# Nanobody substitutions against a microsporidian PPPDE domain protein

The target is a PPPDE domain-containing protein from Microsporidia.

Target sequence: MHNEVVLRVYDLSNGQAKAISKKLLGVQLDGIWHTSIEVFGSEYFFSTQIMKCVPGMTKYGLPVHVHNLGASNKTIVELEEELSKLKKKFNFKTYNVLLNNCNHFSDDVVFFLLEKNLPKYIMEIHESVLRTPLAASFIGMGNQFNPGAE

Starting nanobody, numbered sequentially along the chain: QVQLVESGGGLVQAGGSLRLSCTASGRTSGIQIMAWFRQAPGKERDRVSAIIYYLGDTWYHDSVKGRFTISRDNAKNTVYLQMNSLKPEDTAVYYCAAGYAGDAKKAEDYDYWGQGTQVTVSS

Here is the predicted structure of the unmutated complex.
Amino acid sequence: MHNEVVLRVYDLSNGQAKAISKKLLGVQLDGIWHTSIEVFGSEYFFSTQIMKCVPGMTKYGLPVHVHNLGASNKTIVELEEELSKLKKKFNFKTYNVLLNNCNHFSDDVVFFLLEKNLPKYIMEIHESVLRTPLAASFIGMGNQFNPGAE
Amino acid sequence: QVQLVESGGGLVQAGGSLRLSCTASGRTSGIQIMAWFRQAPGKERDRVSAIIYYLGDTWYHDSVKGRFTISRDNAKNTVYLQMNSLKPEDTAVYYCAAGYAGDAKKAEDYDYWGQGTQVTVSS
Repeated sequence: MHNEVVLRVYDLSNGQAKAISKKLLGVQLDGIWHTSIEVFGSEYFFSTQIMKCVPGMTKYGLPVHVHNLGASNKTIVELEEELSKLKKKFNFKTYNVLLNNCNHFSDDVVFFLLEKNLPKYIMEIHESVLRTPLAASFIGMGNQFNPGAE
Repeated sequence: QVQLVESGGGLVQAGGSLRLSCTASGRTSGIQIMAWFRQAPGKERDRVSAIIYYLGDTWYHDSVKGRFTISRDNAKNTVYLQMNSLKPEDTAVYYCAAGYAGDAKKAEDYDYWGQGTQVTVSS
């Protein structure tokens, strides 16, 4: 059993956020992060719903960062039970690009598995945008703006 | 994993005021909306007011507009309902609710509920 918890970080902007975000948005963003958690031989992420796939077979291309966060003392059965409960929080109706997205899902899963949070830079993007006047526009789009969706 | 605790209910004469409080604890990230519902005996829970996380946009049922004000203290994870000009028909158990869907409207759309606090308005 693969109990090492691996965080994969993808940049949905393909480098564009780092190049032009300050000019376009008034705030420097190093990327538009999508994240997934690999554990027990599968890759888990939230897009429009909680997804499980063969590791490395997502549509998001190659990750720009890969972090080994440590070994979990949870079992795959315990994880699957937790994912079932998390469906209430992470589904098509509850998605929000700033308030409840793939990175919030990854953070909750990592917290369940390791009692840790994601590396700080992941959620700092959300905090940076929330401090700008643009936050209202993004929040107000609700689940209609999901850059990680297929 | 989220607990909601209400306070501030009680008995008041018609025309009086009460302020309800609801404090959220636990892992509250992802909550997009908080609301007050009320339930009179023999009736369904009806949404009285709601407030959107971060935006602060508010909604009021027509029966309470101008009399009730919902507000939020982000630092305390607390939502308030200031109830002025109370009427006997406002008598109900008032419930705090929290939801992950920002467009939640009906009681079934909300994910967490408080225990309720009784408000009784006498003639």

All structures and binding effects described here are inferred by computation rather than observed in experiments.

## The CDR2 contact with target I139

Trial 1 introduces I33V/L55S/A101I/G102E into the starting design, the first parent. Binder L55 packs against target A136 and I139, A101 grazes target K93 and T94, and I33 and G102 have no stable partner. Predicted affinity is sharply down. S55 loses the helix contact and V33 makes none, while I101 stays marginal and E102 only brushes target I139. Replacing a hydrophobic contact with a small polar side chain is the likeliest cost.

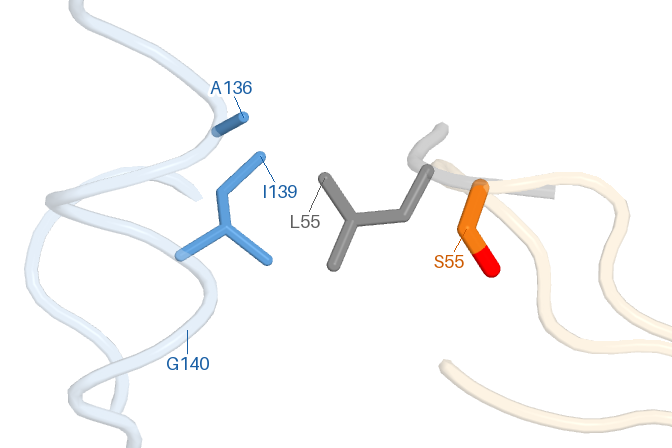
L55S beside target A136, I139 and G140, with the old side chain gray, the new one orange and target residues blue. Throughout, dashed lines are the polar contacts of just the one model drawn; the text goes by what most predictions agree on, which may be fewer bonds.

## CDR1 and CDR3 around target K89

Trial 2 tests R27K/S29H/Y53D. Binder R27 forms salt bridges with target D107 and D108 and lies against F111, S29 hydrogen-bonds to target K89, and Y53 skims target L99. The variant shows a large loss in computed affinity, and no reliable complex emerges. Lysine keeps the charge but lacks arginine's broad hydrogen-bonding group, and histidine may be too bulky at 29.

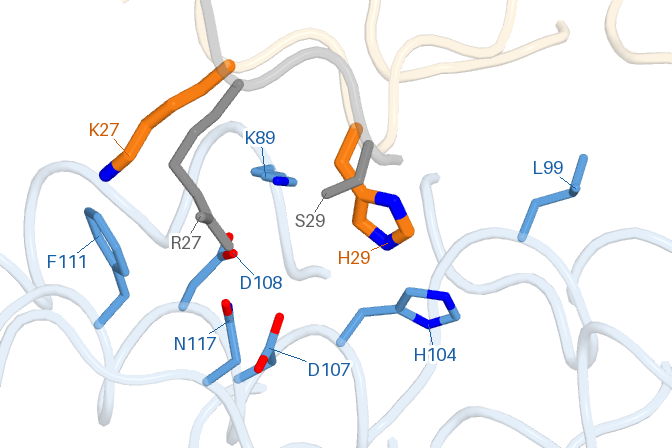
R27K and S29H near target K89, D107, D108 and F111.

Trial 3 makes S29F/Y100Q/A101S, altering the binder's hydrogen-bonding serine, the tyrosine that rests on target K89 and T94, and the lightly engaged alanine. The set seems to hurt modelled binding badly. Its placement is uncertain, but losing both a hydroxyl and an aromatic ring around target K89 could explain the result.

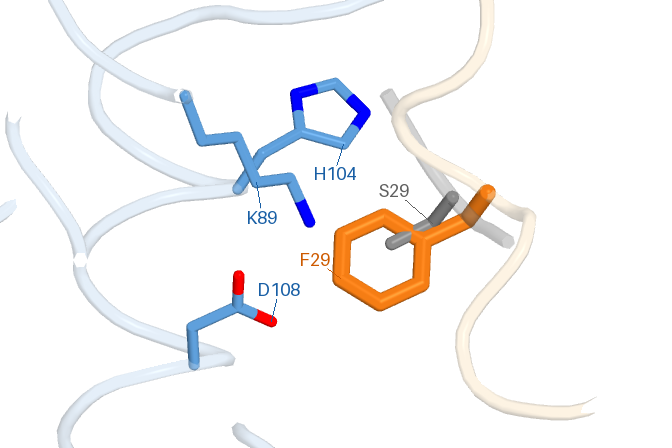
S29F laid onto the parent's pose, near target K89, H104 and D108.

Trial 4 pairs S29T/G102Q. Binder S29 bonds to target K89 through backbone and side chain, while G102 has no steady contact. According to the model, the pair likely enhances binding, and this variant becomes the parent. T29 preserves the hydrogen bonds, and Q102 just reaches target N96 and L99. Threonine may stiffen the loop while retaining the hydroxyl, but neither substitution can be credited alone.

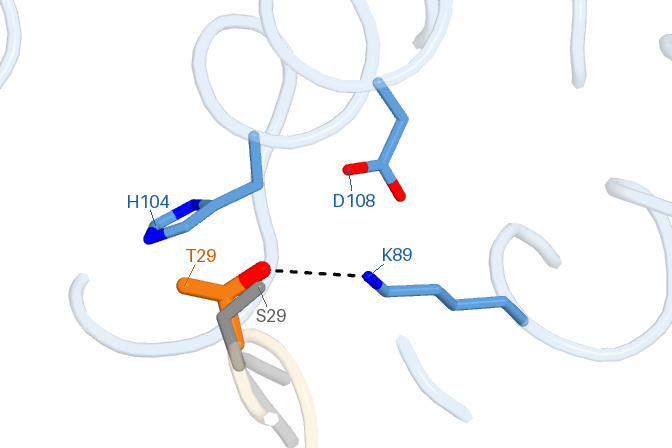
S29T beside target K89, H104 and D108.

Trial 5 applies T29R/Q32L/L55A. Binder T29 bonds to target K89, and L55 packs on target I139. Q32 bonds to the backbone of target T94 and lies against N96 and L99. The prediction is a major setback, with no dependable binding geometry. Leucine cannot replace glutamine's hydrogen bond, arginine brings positive charge toward target K89, and alanine offers less hydrophobic surface.

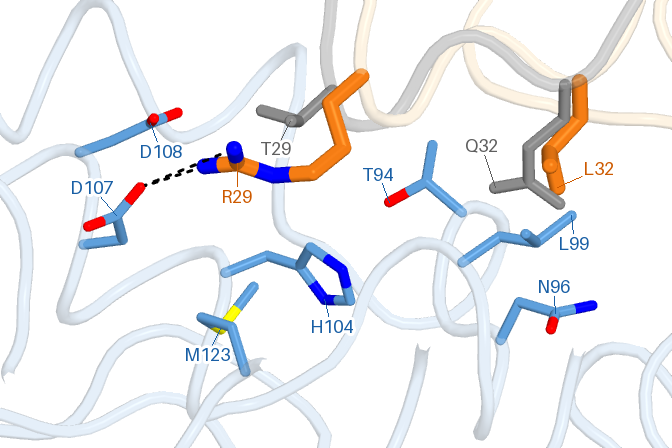
T29R and Q32L near target T94, N96, L99 and D108.

Trial 6 combines Y100Q/K105H/D111Y. Binder Y100 rests on target K89 and T94, D111 forms a salt bridge with target K88, and K105 is unengaged. Predicted binding deteriorates severely, and the model cannot place the nanobody with confidence. Y100Q also appears in trial 3, which casts suspicion on the missing ring, although the salt bridge is removed too.

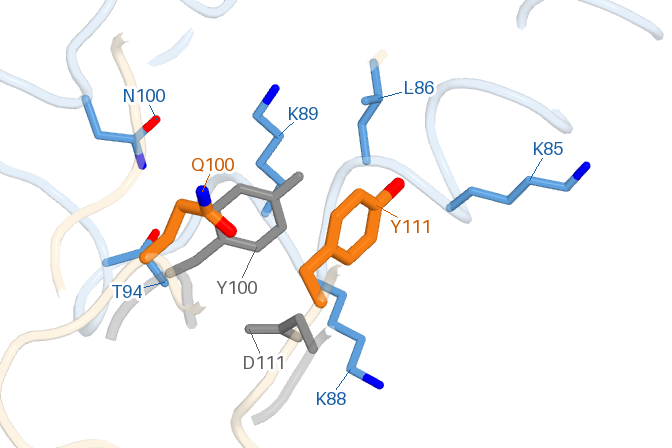
Y100Q and D111Y near target K88, K89 and T94.

## CDR2, the periphery and the acidic patch

Trial 7 makes W59L/K105M at binder positions that have no steady contact with the target. Computed affinity is down. The new residues make no stable contact either, so the interface does not explain the decline.

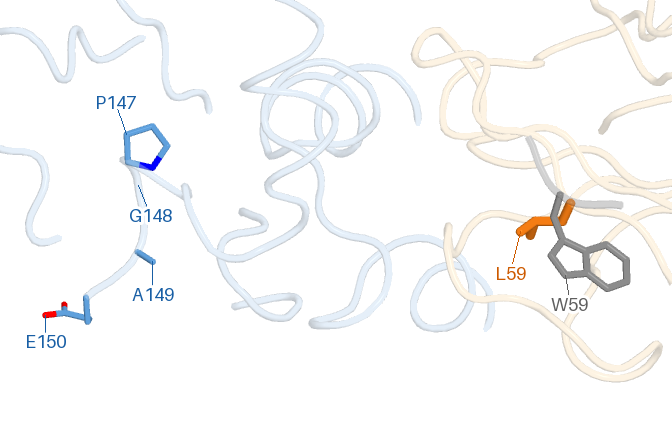
W59L with target P147, G148, A149 and E150.

Trial 8 tests Y53L/Y54D/W59R/D103S. Binder Y54 packs on target L99, L130, A135 and I139, Y53 grazes target L99, D103 pairs with target K93, and W59 has no partner. The variant shows a loss in predicted affinity. The pose shifts, D54 retains only target L99 and I139, and the other new residues make no lasting contact. A carboxylate on a hydrophobic patch and the lost salt bridge are both plausible costs.

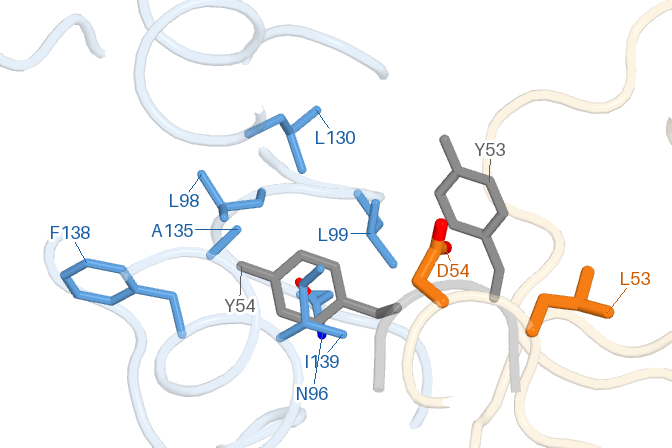
Y54D and Y53L near target L99, L130, A135 and I139.

Trial 9 introduces R27G/D57N/D103E. In this parent, binder R27 engages target D107, D108, F111 and N117, D103 pairs with target K93, and D57 is free. The set appears very harmful to modelled binding and yields no trustworthy pose. Glycine has no side chain to offer the acidic patch, which probably matters more than the two conservative changes.

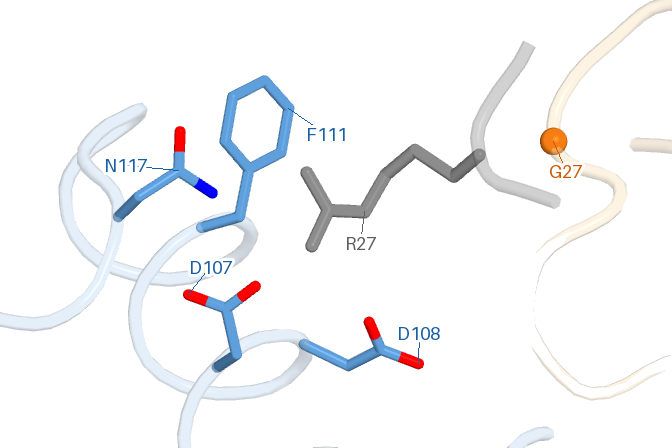
R27G near target D107, D108, F111 and N117.

Trial 10 combines R27H/Y53P/Y54M/D111V. Binder R27 holds the acidic patch, Y53 brushes target L99, Y54 covers the hydrophobic patch, and D111 pairs with target K88. The model indicates that these substitutions likely strengthen binding, and the variant becomes the parent. In a shifted pose, H27 hydrogen-bonds to target K89 and D108, M54 packs on target L99 and I139, and P53 and V111 have no stable partners.

Elsewhere, binder Q32 gains a hydrogen bond to target N96, and A101 settles against target K93. The new seating may outweigh the lost salt bridges, though no single substitution is shown to cause it.

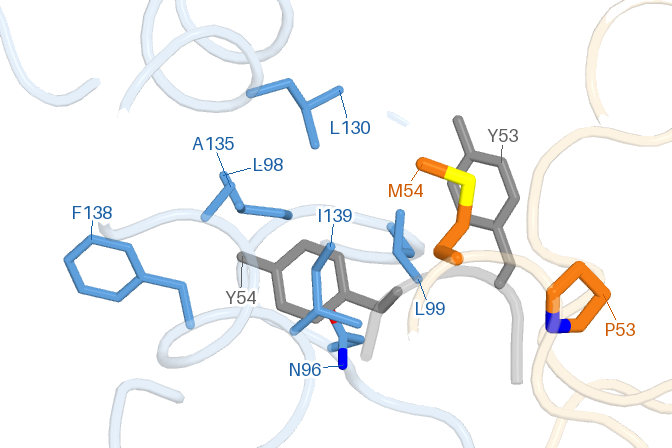
Y54M and Y53P near target L99, L130, A135 and I139.

## Target N96, L99 and the adjoining helices

Trial 11 applies H27K/G30M/A101Y. Binder H27 bonds to target K89 and D108, G30 lies lightly against target K89, L99 and N100, and A101 packs on target K93. The computed result is a large step back, without a credible pose. Enlarging two small residues close to the target may crowd the interface, and lysine at 27 again accompanies a decline.

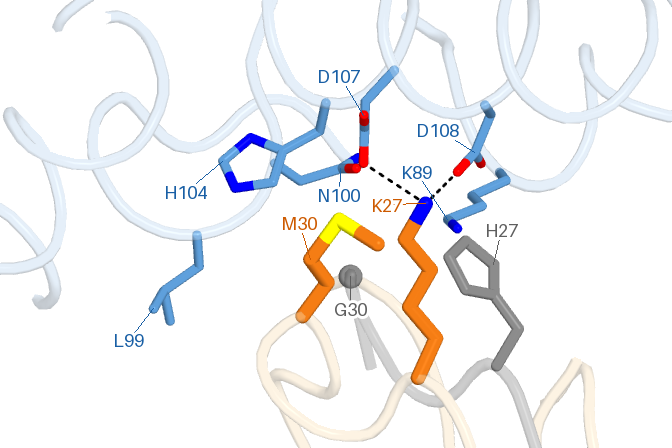
H27K and G30M near target K89, L99, N100 and D108.

Trial 12 pairs M54W/Y100N. Binder M54 contacts target L99 and I139, and Y100 lies across target K88, K89 and T94. Predicted binding worsens greatly, and the complex is poorly defined. Asparagine gives up the ring's packing surface, and tryptophan may not fit where flexible methionine does.

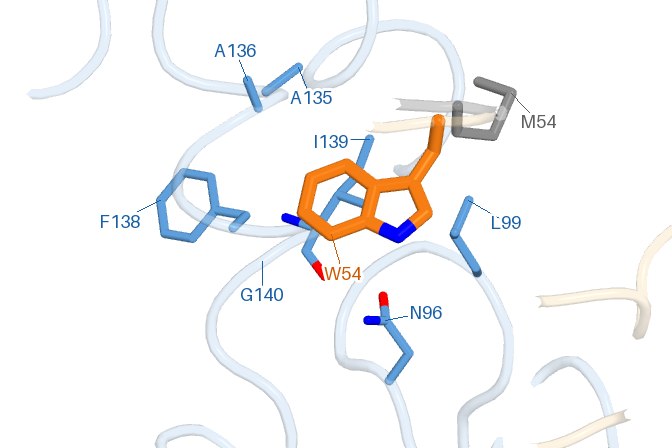
M54W laid onto the parent's pose, near target L99, A135 and I139.

Trial 13 makes T29E/Q32F/A101T. Binder T29 bonds to target K89, Q32 bonds to target N96 and the T94 backbone, and A101 touches target K93. Modelled affinity falls steeply, and no convincing pose is found. Phenylalanine cannot make glutamine's hydrogen bonds. Glutamate might complement target K89, but it could also be too long or too close to target D108.

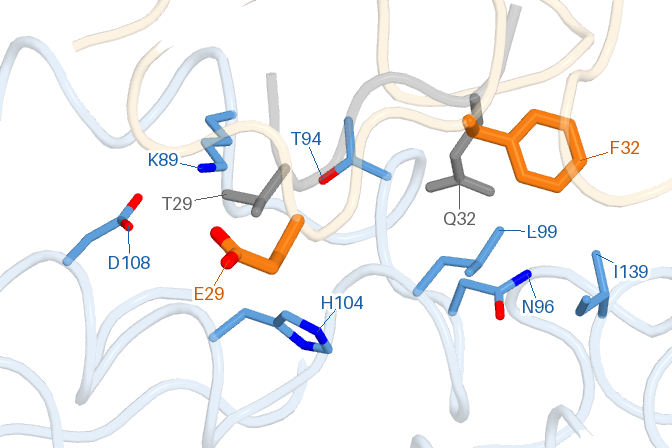
Q32F and T29E near target K89, T94, N96 and D108.

Trial 14 tests L55I/Y100F/Q102N. Binder L55 packs on target A136 and I139, Y100 packs on target K88, K89 and T94, and Q102 now bonds to the backbone of target I139. The variant shows a large drop in predicted affinity. Each replacement keeps those contacts, while binder M54 trades target I139 for L130 and A101 adds target T94. These small rearrangements do not account for the size of the loss.

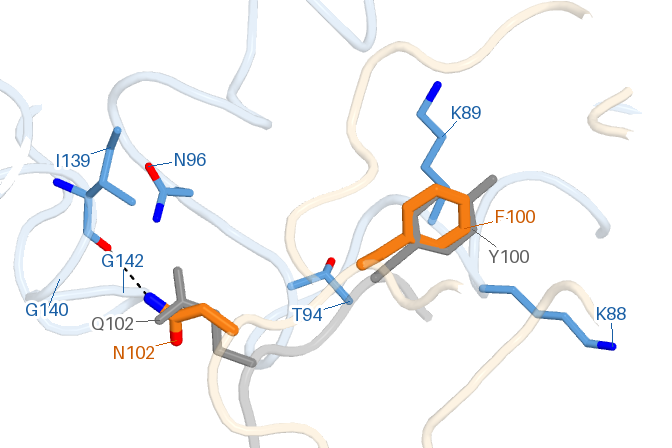
Y100F and Q102N near target K88, K89, T94 and I139.

Trial 15 introduces I52L/L55I/K106E. Of these binder residues, only L55 steadily touches the target, at A136 and I139. The set seems to help computed binding, and the variant becomes the parent. I55 keeps the helix contact, L52 and E106 remain unengaged, and binder D103 regains its salt bridge with target K93.

A more negative CDR3 may suit this lysine-rich surface, though the substitutions are not separated. Because L55I is tolerated here, Y100F and Q102N become the stronger suspects in trial 14.

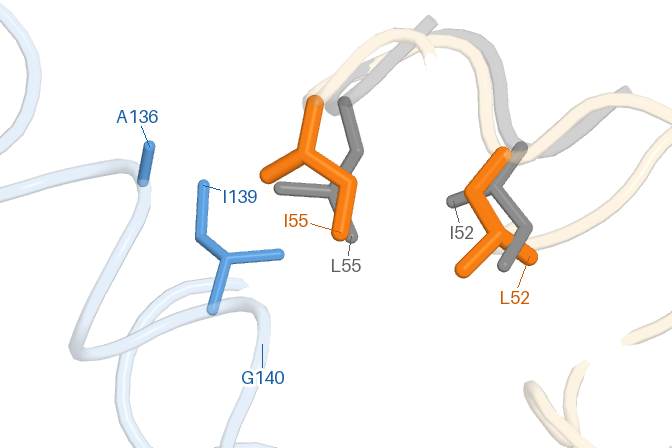
L55I and I52L with target A136, I139 and G140.

Trial 16 applies T29R/Q32L/I55N. Binder T29 bonds to target K89, Q32 bonds to target T94 and N96, and I55 packs on target A136 and I139. By the model's account, binding is likely much diminished, and the pose is unresolved. As in trial 5, the substitutions remove both CDR1 hydrogen-bonding groups and the branched hydrophobic residue at 55, so the cost cannot be apportioned.

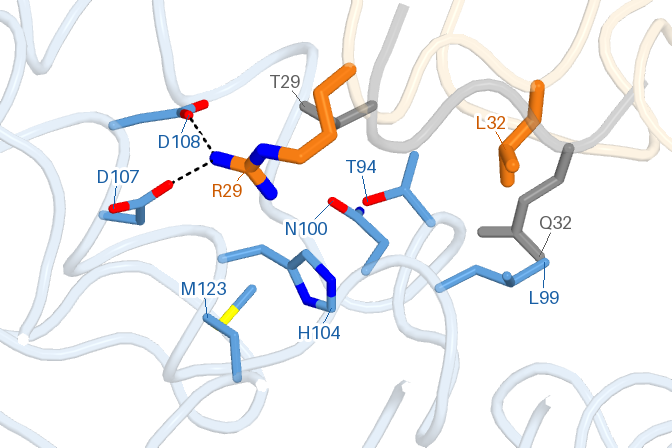
Q32L and T29R near target T94, L99, N100 and D108.

Trial 17 pairs G30Y/Y100W. Binder G30 skims target K89, L99 and N100, and Y100 rests on target K89 and T94. The predicted outcome is a substantial setback. Y30 packs on target K89, N100 and H104 and bonds to D108, while W100 adds target K88 and binder A101 adds target T94. However, binder H27 loses its bond to target D108, and T29 loses its bonds to target K89. The added bulk appears to displace polar contacts that are worth more than the new packing.

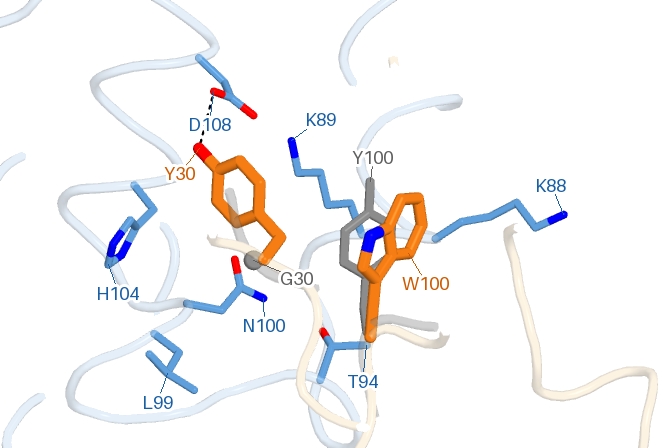
G30Y and Y100W near target K88, K89, N100, H104 and D108.

Trial 18 combines G30Y/Q32G/I55T/Y100W. Binder G30 and Y100 adjoin target K89, Q32 bonds to target T94 and N96, and I55 contacts target A136 and I139. Computed binding declines markedly, and no confident placement remains. The bulky pair from trial 17 now comes with the loss of glutamine's bonds and a smaller, more polar residue at 55, which probably compounds the disruption.

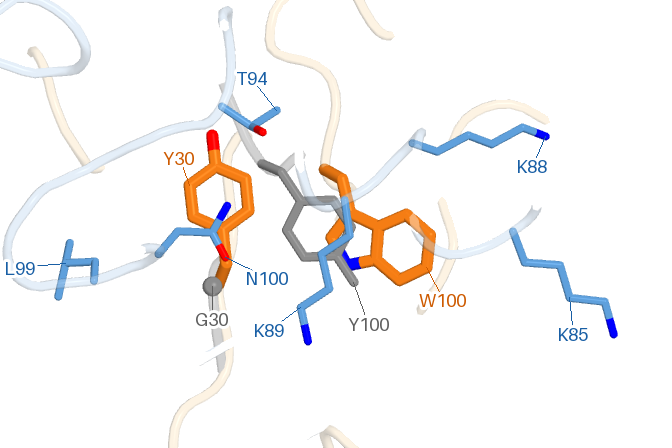
Y100W and G30Y near target K88, K89, T94 and N100.

## The final complex

The best design comes from trial 15 and carries R27H/S29T/I52L/Y53P/Y54M/L55I/G102Q/K106E/D111V. It is predicted to bind far better than the starting nanobody, with a confidently modelled interface.

Final sequence: QVQLVESGGGLVQAGGSLRLSCTASGHTTGIQIMAWFRQAPGKERDRVSAILPMIGDTWYHDSVKGRFTISRDNAKNTVYLQMNSLKPEDTAVYYCAAGYAQDAKEAEDYVYWGQGTQVTVSS

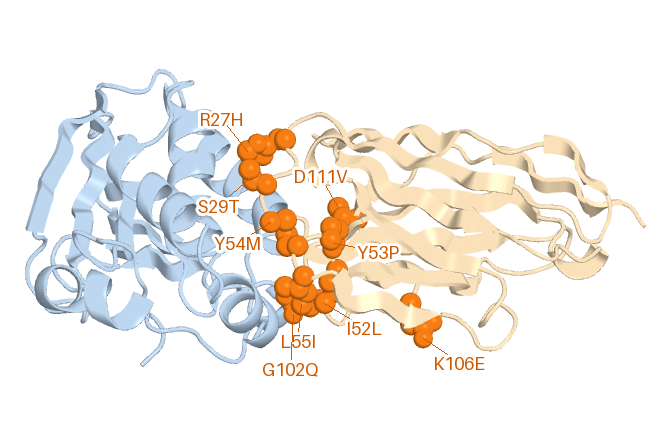
The final complex, with the target pale blue, the binder pale orange and side chains that differ from the start as orange spheres.

## What the target wants from a binder

In CDR1, the predictions favor precise hydrogen bonding. Binder H27 engages target D108, a small hydroxyl-bearing residue at 29 engages target K89, and Q32 bonds to target T94 and N96 while packing on L99. Glycine at 30 appears to leave room for this arrangement.

In CDR2, they favor hydrophobic side chains: methionine at 54 against target L99, and isoleucine or leucine at 55 against target A136 and I139. In CDR3, they favor Y100 across target K89 and T94, a small A101 and an acidic D103 at target K93, and Q102 at the backbone of target I139.

The predictions argue against lysine or glycine at 27, bulk at 29, 30 or 101, and small or polar residues at 55. They also disfavor replacing Q32 or Y100, even when the tyrosine gives way to another aromatic residue. Every trial changes several positions, so these preferences are inferences from combinations.